The site on this rhodanese domain-containing protein posed a problem of mixed chemistry. Leucine, isoleucine and aromatic side chains lay among carboxylates and exposed loop backbone, so a binder had to cover greasy surface without stranding the polar groups beside it. Every structure and binding outcome described here came from prediction, and none from measurement.

Target sequence: MGNISSINKVNYAYVQKCISNANEKILLINTLDYDKQECLIKNTITASNEEEIINKYLKGNKSIKILIYGENCSDNKVISKYNQLYKLGFINLYVYLGGIFEWLLLQDIYGDDEFPTTSKIIDLLKYGGHTKIIK

Starting minibinder: MRKRIVFSKEERARLVSLLTAYGGGPDAWYEALKEYFASRPAAREYSDDPEELVDAFFDDIQRRRRARA

This is the structural model for those sequences.
């Protein structure tokens, strides 16, 4: 009761476990803008491929685990995506609120092996959301 | 010669916890960093301006990332 308003929130350690588990099929999707798809958490489905892949599971296995992340902890698009997929009937949804900003900060500290990404990026400030620094 | 500010691994880890605080607006992590640096006496050897110290923190990150590329 009340589960509709309850969001399954996970930390970075859960994400690490999900991407390292070769035996479990997991959909890792992101809410970053189309011009920010160059560097994603390892195994993330790109925004351009998302609709096709989601539509495949919509007609089949809606129990597939889906993990959603955005730019940073203030990114409201993650909650909107969660609700969208929930309304489509997906039942196994999780949100990583720290987003790519947290992941890249942790990557700087602990390394690429612990926090893998699809490519390398130098400027992580564009994911922080603070316009004063970006200048 | 001017000295580059370098942040230890422990300092960076502490700062990440500030950056990832839930419930703040888009500027929450920036204000948290400014407040952290304003309270840190050793940082004033490099600048009295917390905003310059935040810039230096990210410059240091970018320097390390560039060297890894």
């Amino acid at each position: 009761m009340g589960n509709i308003s309850s969001i399954n929130k996970v930390n970075y350690a859960y994400v690490q476990k999900c991407i390292s588990n070769a035996n479990e099929k997991i959909l890792l999707i992101n809410t970053l803008d189309y011009d920010k798809q160059e560097c994603l958490i390892k195994n993330t489905i790109t925004a351009s491929n998302e609709e096709e892949i989601i539509n495949k599971y919509l007609k089949g296995n809606k129990s597939i685990k889906i993990l959603i992340y955005g730019e940073n902890c203030s990114d409201n698009k993650v909650i909107s995506k969660y609700n969208q997929l929930y309304k489509l009937g997906f039942i196994n949804l999780y949100v990583y609120l720290g987003g790519i900003f947290e992941w890249l900060l942790l990557q700087d500290i602990y390394g690429d092996d612990e926090f893998p990404t699809t490519s390398k990026i130098i400027d992580l400030l564009k994911y922080g959301g603070h316009t004063k620094i970006i200048k | 010669m001017r000295k580059r500010i370098v942040f230890s691994k422990e300092e960076r880890a502490r700062l990440v916890s500030l950056l990832t605080a839930y419930g703040g607006g888009p500027d929450a992590w920036y204000e948290a960093l400014k407040e952290y640096f304003a309270s840190r006496p050793a940082a004033r050897e490099y600048s009295d301006d917390p905003e310059e110290l935040v810039d230096a923190f990210f410059d240091d990150i970018q320097r390390r990332r560039r060297a890894r590329a």

Binder helix 1 lay along the target's Leu105, Leu106 and Ile109, helix 2 met the region around His130, and helix 4 reached Asp108 and the loop bearing Ile122. The binder had 69 residues, so higher numbers belong to the target; lower ones are the binder's unless stated otherwise. Each variant was made from, and compared with, the best design so far, called the template.

## Variant 1

In Lys9→His + Ala21→Lys + Tyr30→Trp + Phe58→Asp, Lys9 had touched Ile109 and Tyr110, Ala21 nothing steadily, Tyr30 His130 and Ile133, and Phe58 Phe101, Leu124 and Leu125. The variant underperformed in silico. His9 lost Tyr110 and Trp30 lost His130. Asp58 kept only Leu125 and sat near the like-charged Asp123, plausibly the costliest feature.

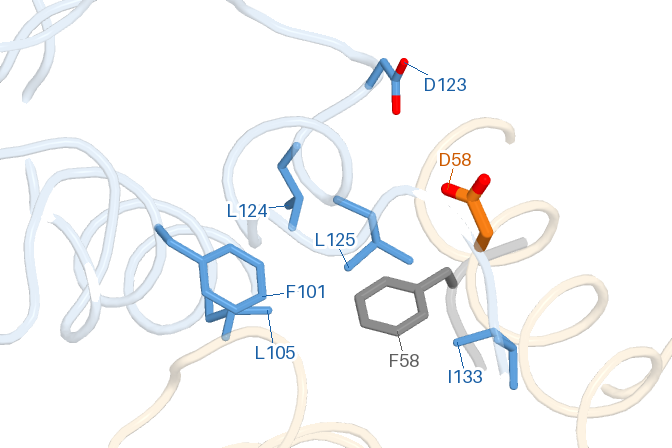
Phe58→Asp near Phe101, Asp123, Leu124 and Leu125, with the old side chain gray, the new one orange and target residues blue. Dashes in these pictures mark polar contacts in a single prediction; some don't hold up in repeat predictions, and the text doesn't count them.

## Variant 2

Gln62→Phe replaced a helix 4 residue that leaned on Ile122 and hydrogen-bonded to Asp123. Predicted binding was about unchanged, and the template stayed. The ring met Leu125 instead, perhaps trading a polar contact for a nonpolar one of similar worth.

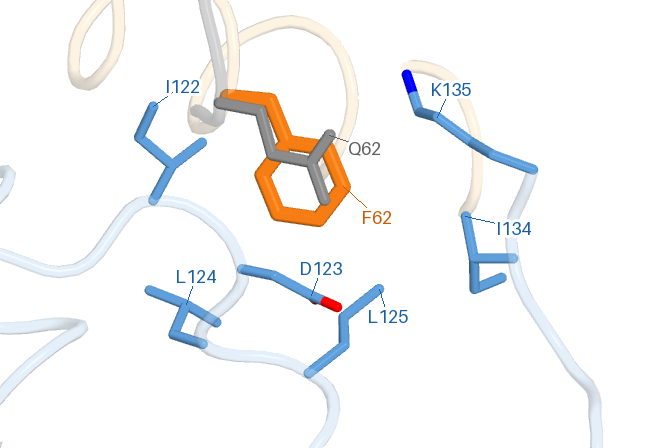
Gln62→Phe beside Ile122, Asp123 and Leu125.

## Variant 3

Before Pro26→Leu + Asp55→Glu + Ala69→Gln, Pro26 in helix 2 only grazed Ser74 and residues 128–130, Asp55 had no steady partner, and the terminal Ala69 brushed Lys120. This variant was predicted to bind far more tightly and became the template. Leu26 settled against Asn72, Cys73, Ser74, Phe101 and Gly128, its backbone hydrogen-bonding to Ser74. Gln69 reached Ile122, while Glu55 remained unengaged. Leucine offers both greater reach and the backbone NH that proline lacks, making it the likeliest contributor, though it was not tested alone.

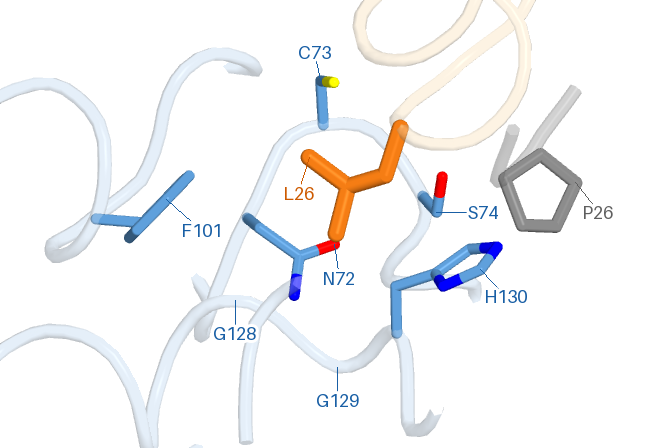
Pro26→Leu among Asn72, Cys73, Ser74, Phe101 and Gly128, with the old binder laid onto the new pose.

## Variant 4

Arg12→Ser + Ala13→Met + Tyr30→Lys altered an arginine bound to Asp108's carboxylate and backbone, an alanine against Ile109, and a tyrosine then skimming Lys132. Together the changes were expected to hurt badly. Met13 reached Leu106, Tyr110 and the target's Tyr12, but Ser12 kept only Ile109, Lys30 found no partner, and Leu26 lost its bond to Ser74. The added nonpolar contact apparently could not repay the polar losses.

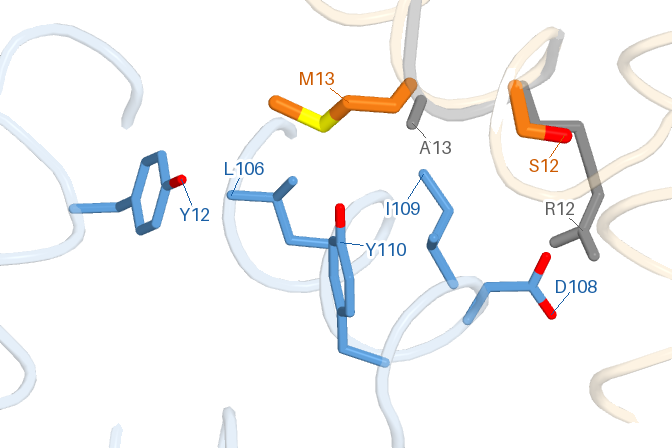
Ala13→Met and Arg12→Ser near Leu106, Asp108, Ile109 and Tyr110.

## Variant 5

Trp29→Asn removed a large helix 2 ring resting on Phe101 and Leu105. It outperformed the template in silico and was carried forward. Asn29 merely grazed Cys73, while Phe58 gained contact with Phe101 and Gln62 with Ile122. The tryptophan may have hindered the seating of helix 4, but the contacts gave no firm explanation.

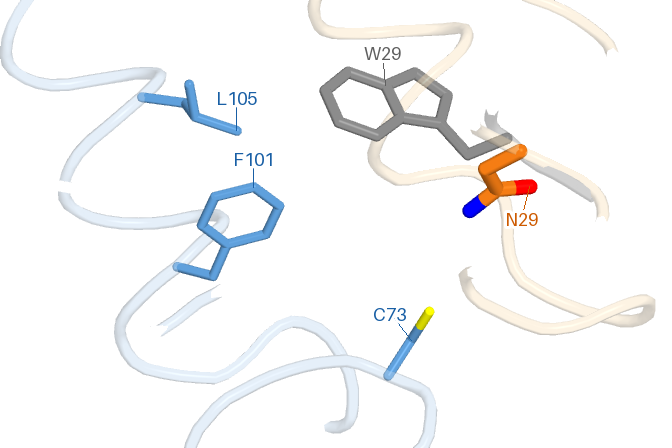
Trp29→Asn near Cys73, Phe101 and Leu105.

## Variant 6

In Arg12→Met + Glu51→Gln + Phe58→His + Ile61→Ser, Arg12 had paired with Asp108, Glu51 had brushed Ile134, Phe58 had covered Phe101 and Leu125, and Ile61 had adjoined Asp108. The variant underperformed severely in silico. No reliable binding pose emerged, so new contacts could not be assigned. Removing a cation and two hydrophobic side chains at once probably left too little to locate the binder.

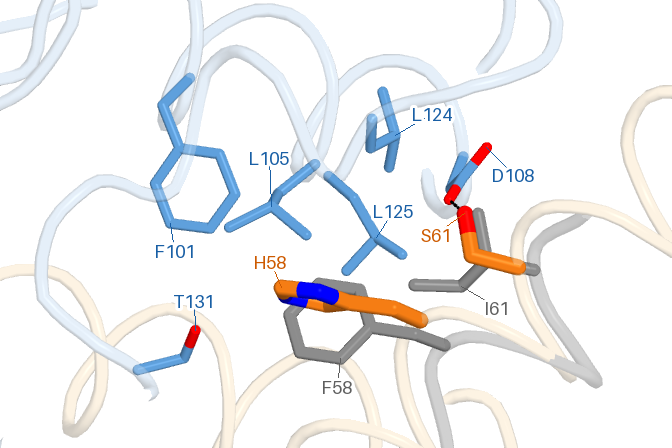
Phe58→His and Ile61→Ser with Phe101, Asp108, Leu124 and Leu125.

## Variant 7

Ala13→Ile enlarged a helix 1 residue that only just reached Ile109 and Tyr110. Binding was predicted to be weaker. Ile13 engaged Ile109 and Arg68 paired with Asp112, but Tyr22 lost Gly98 and Leu26 lost Asn72. The extra bulk may have shifted the binder at the expense of distant contacts.

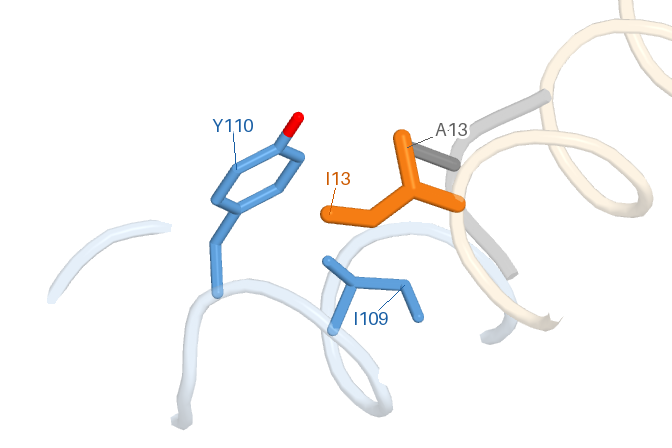
Ala13→Ile beside Ile109 and Tyr110.

## Variant 8

Arg64→Tyr replaced helix 4's salt-bridge partner for Asp108. This single change was expected to hurt greatly. Tyr64 scarcely met the aspartate, and Arg12 lost its own bridge there. New pairings of Arg65 with Asp108 and Arg68 with Asp112 did not compensate, suggesting that the placement of positive charge mattered as well as its presence.

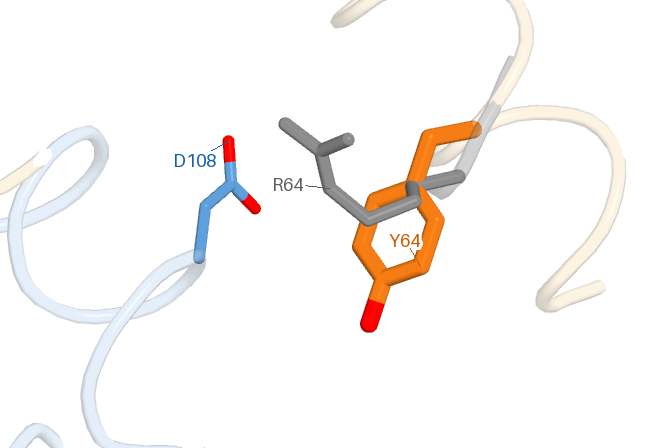
Arg64→Tyr opposite Asp108.

## Variant 9

Glu55→Met + Phe58→Leu + Arg65→Tyr all fell in helix 4. Glu55 had skirted Ile134 and Lys135, and Phe58 had touched Phe101 and Leu125. Arg65 had hydrogen-bonded to Gln107 and the backbones of Leu104 and Ile121 while lying against Ile122 and Leu124. The combination underperformed in silico. Met55 gained nonpolar contacts, but Leu58 exchanged Phe101 for His130. Tyr65 kept the bonds to Leu104 and Gln107 and added Asp108, yet released the Ile121–Leu124 loop, so it probably replaced only part of arginine's function.

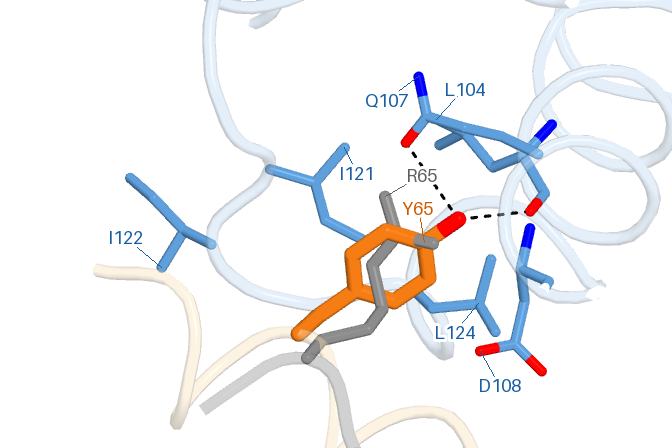
Arg65→Tyr among Leu104, Gln107, Asp108, Ile121, Ile122 and Leu124.

## Variant 10

With Lys9→Arg + Val54→Met + Glu55→Gln + Arg65→Ser, Arg65's network was altered again, along with Lys9 against Ile109 and Tyr110 and two residues on the fringe of Ile134. The variant was predicted to bind much more weakly. Arg9 retained only Ile109, and Met54 and Gln55 made little contact. Ser65 bonded to the Ile121 and Ile122 backbone but was presumably too short to tie that loop to Leu104 and Gln107.

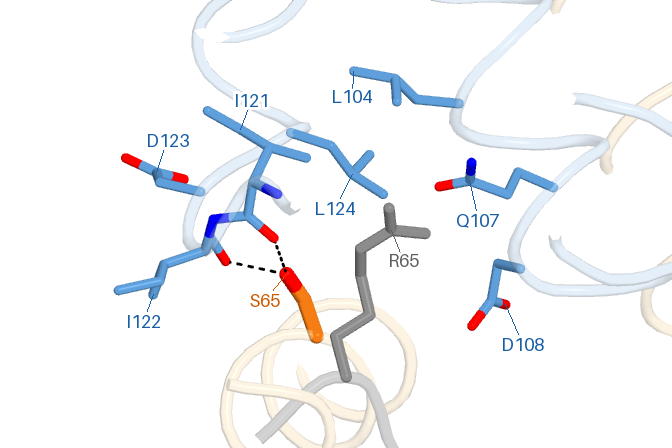
Arg65→Ser near Leu104, Gln107, Ile121 and Ile122.

## Variant 11

Ala13→Ile + Tyr22→Pro + Gly25→Asp + Ala43→Leu revisited position 13, beside Ile109 and Tyr110. In the loop after helix 1, Tyr22 had lain against Cys73, Leu97 and Gly98, bonding to the Gly98 backbone, and Gly25 had grazed Cys73 and Ser74. Ala43 had no steady partner. The set was expected to help and became the template. Ile13 now engaged both Ile109 and Tyr110, and Arg68 paired with Asp112. Pro22 and Leu43 made no steady contact, and Asp25 stayed marginal. Since Ile13 alone had underperformed, its companions evidently mattered, perhaps by reshaping the loop.

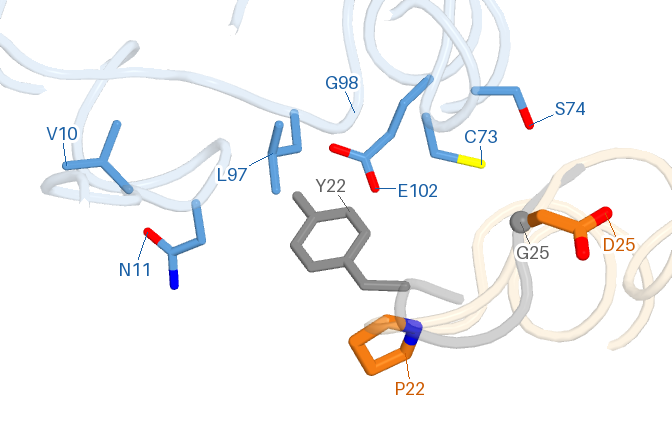
Tyr22→Pro and Gly25→Asp near Cys73, Ser74, Leu97 and Gly98.

## Variant 12

Gly24→Phe + Asp25→Leu + Gln69→Asn changed two loop residues at the edge of Cys73 and the glutamine resting on Ile122. Much weaker binding was predicted. Neither hydrophobic newcomer found a steady partner, and the shorter Asn69 only skimmed Lys120 and Ile122. The pose moved, taking Leu19 off Phe101 and Leu105. The loop may have needed glycine's conformational freedom.

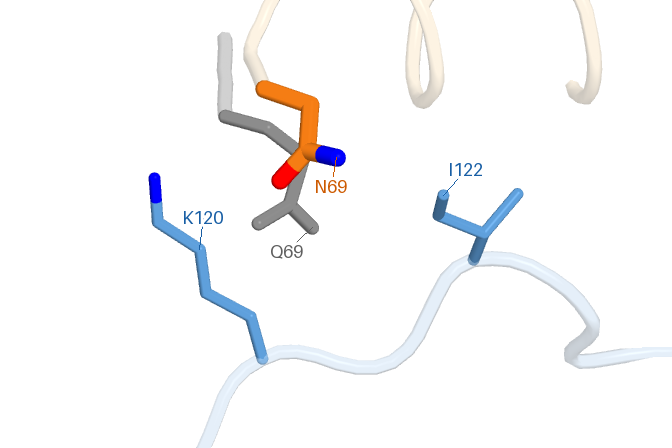
Gln69→Asn beside Lys120 and Ile122.

## Variant 13

Ile13→Phe put a ring where isoleucine met Ile109 and Tyr110. It underperformed the template in silico. Phe13 had the same partners, while Tyr30 moved from His130 to Ile133 and the Arg68–Asp112 bridge disappeared. As in variant 7, bulk here seemed to disturb remote contacts.

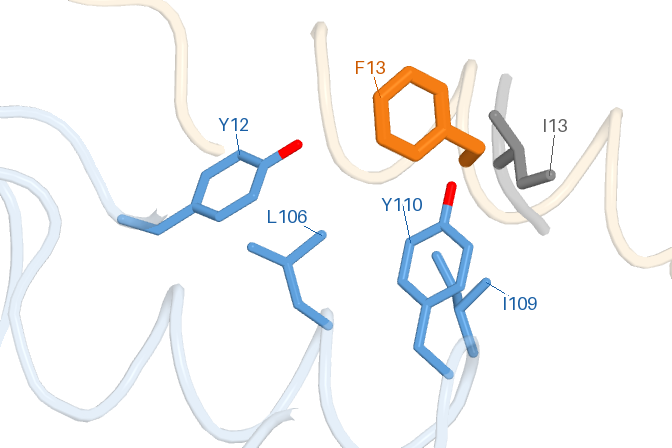
Ile13→Phe against Ile109 and Tyr110.

## Variant 14

Asp25→Glu lengthened a loop residue in faint contact with Cys73 and Ser74. The change was expected to be roughly neutral and was not kept. Glu25 hydrogen-bonded to Ser74, but at this edge the bond may simply have replaced one to water.

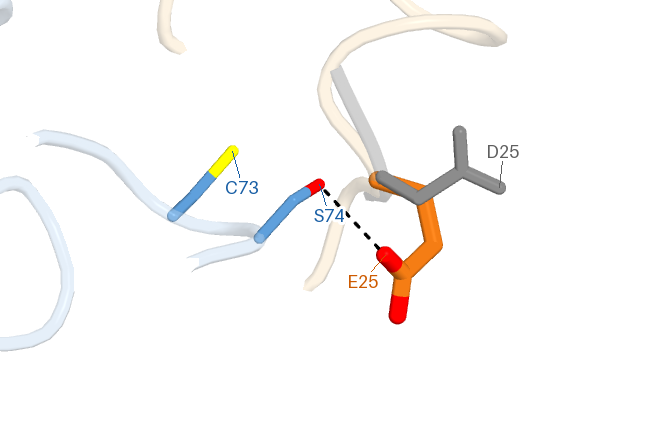
Asp25→Glu near Cys73 and Ser74.

## Variant 15

Asp27→Glu concerned a helix 2 residue that had bonded to His130 at the start but no longer had a steady partner. The variant performed on a par with the template, which was retained, in silico. Glu27 was equally unengaged, consistent with a position facing solvent.

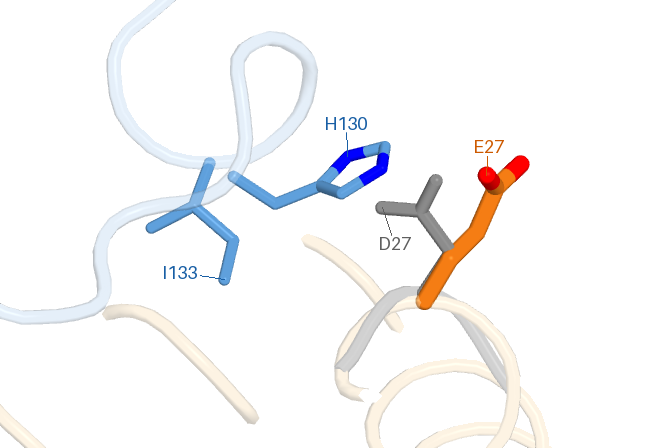
Asp27→Glu with His130 and Ile133.

## Variant 16

Glu51→Met removed a helix 4 charge that just brushed His130. Predicted binding hardly moved, leaving the template in place. Met51 lay against His130 and Ile133, while Arg68 lost Asp112. The effects may have cancelled, or both may have been small.

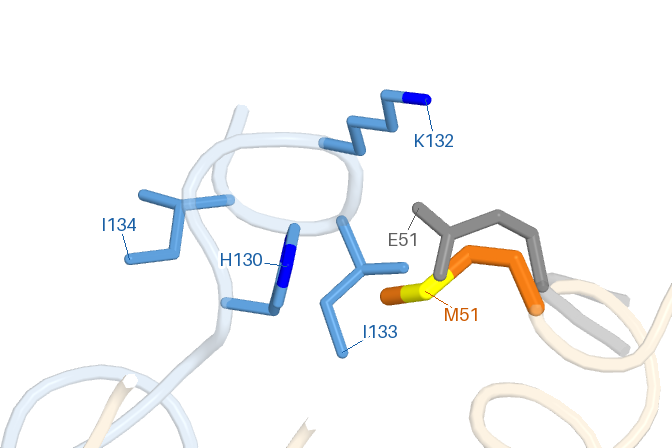
Glu51→Met near His130 and Ile133.

## Variant 17

Leu26→Lys + Ile61→Val + Arg65→Pro altered the leucine nested among Asn72, Ser74, Phe101 and Gly128, the isoleucine against Asp108 and Leu124, and the arginine spanning Leu104 to Leu124. The variant was predicted to bind far more weakly. The pose shifted, Lys26 turned to Gly129 and His130, Val61 kept only Leu124, and Pro65 lost all steady contact. Charge probably suited the leucine's niche poorly, and proline may also have disrupted helix 4.

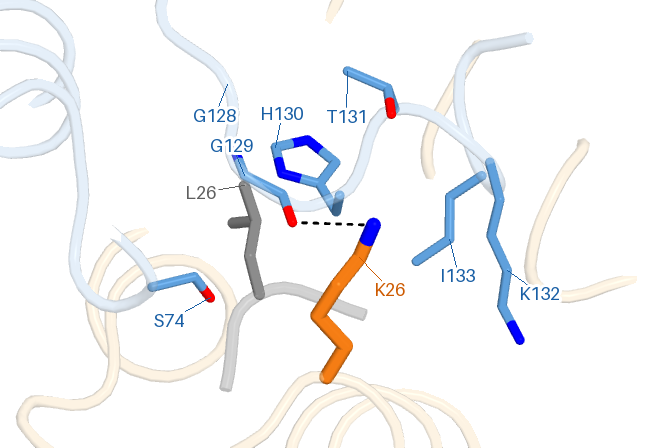
Leu26→Lys near Ser74, Gly128, Gly129 and His130.

## The resulting binder

The best design was variant 11, which combined Ala13→Ile + Tyr22→Pro + Gly25→Asp + Pro26→Leu + Trp29→Asn + Ala43→Leu + Asp55→Glu + Ala69→Gln. It far outperformed the starting binder in silico, with a confidently predicted interface.

Final sequence: MRKRIVFSKEERIRLVSLLTAPGGDLDANYEALKEYFASRPALREYSDDPEELVEAFFDDIQRRRRARQ

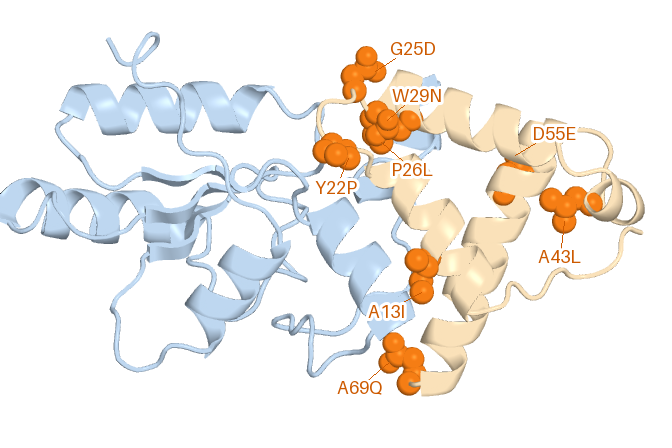
The final complex, with the target pale blue, the binder pale orange and side chains that differ from the start as orange spheres.

## What the site favored

The predictions favored arginines around the target's Asp108 and Gln107. Arg64, bridging to Asp108, had the most direct support. Arg12 shared that carboxylate, and Arg65 combined hydrogen bonding with the length to join the target's helix and loop. Every variant replacing either underperformed, although always alongside other changes.

The nonpolar surface was best served by Leu26 between Ser74, Phe101 and Gly128, Phe58 over Phe101 and Leu125, and Ile61 against Leu124, again on evidence from combined changes. Val16 and Leu19 covered Leu105 but were never varied. Asparagine was preferred to tryptophan at position 29, and isoleucine to phenylalanine at 13, though isoleucine displaced alanine only with accompanying changes. Positions 27, 51 and 62 tolerated the substitutions tried, as did 25 with glutamate, and new contacts there brought no predicted gain.

The modelling argued against negative charge near Asp123, bulky hydrophobic residues at loop positions 24 and 25, and trading the central arginines or hydrophobic side chains for extra contacts at the rim.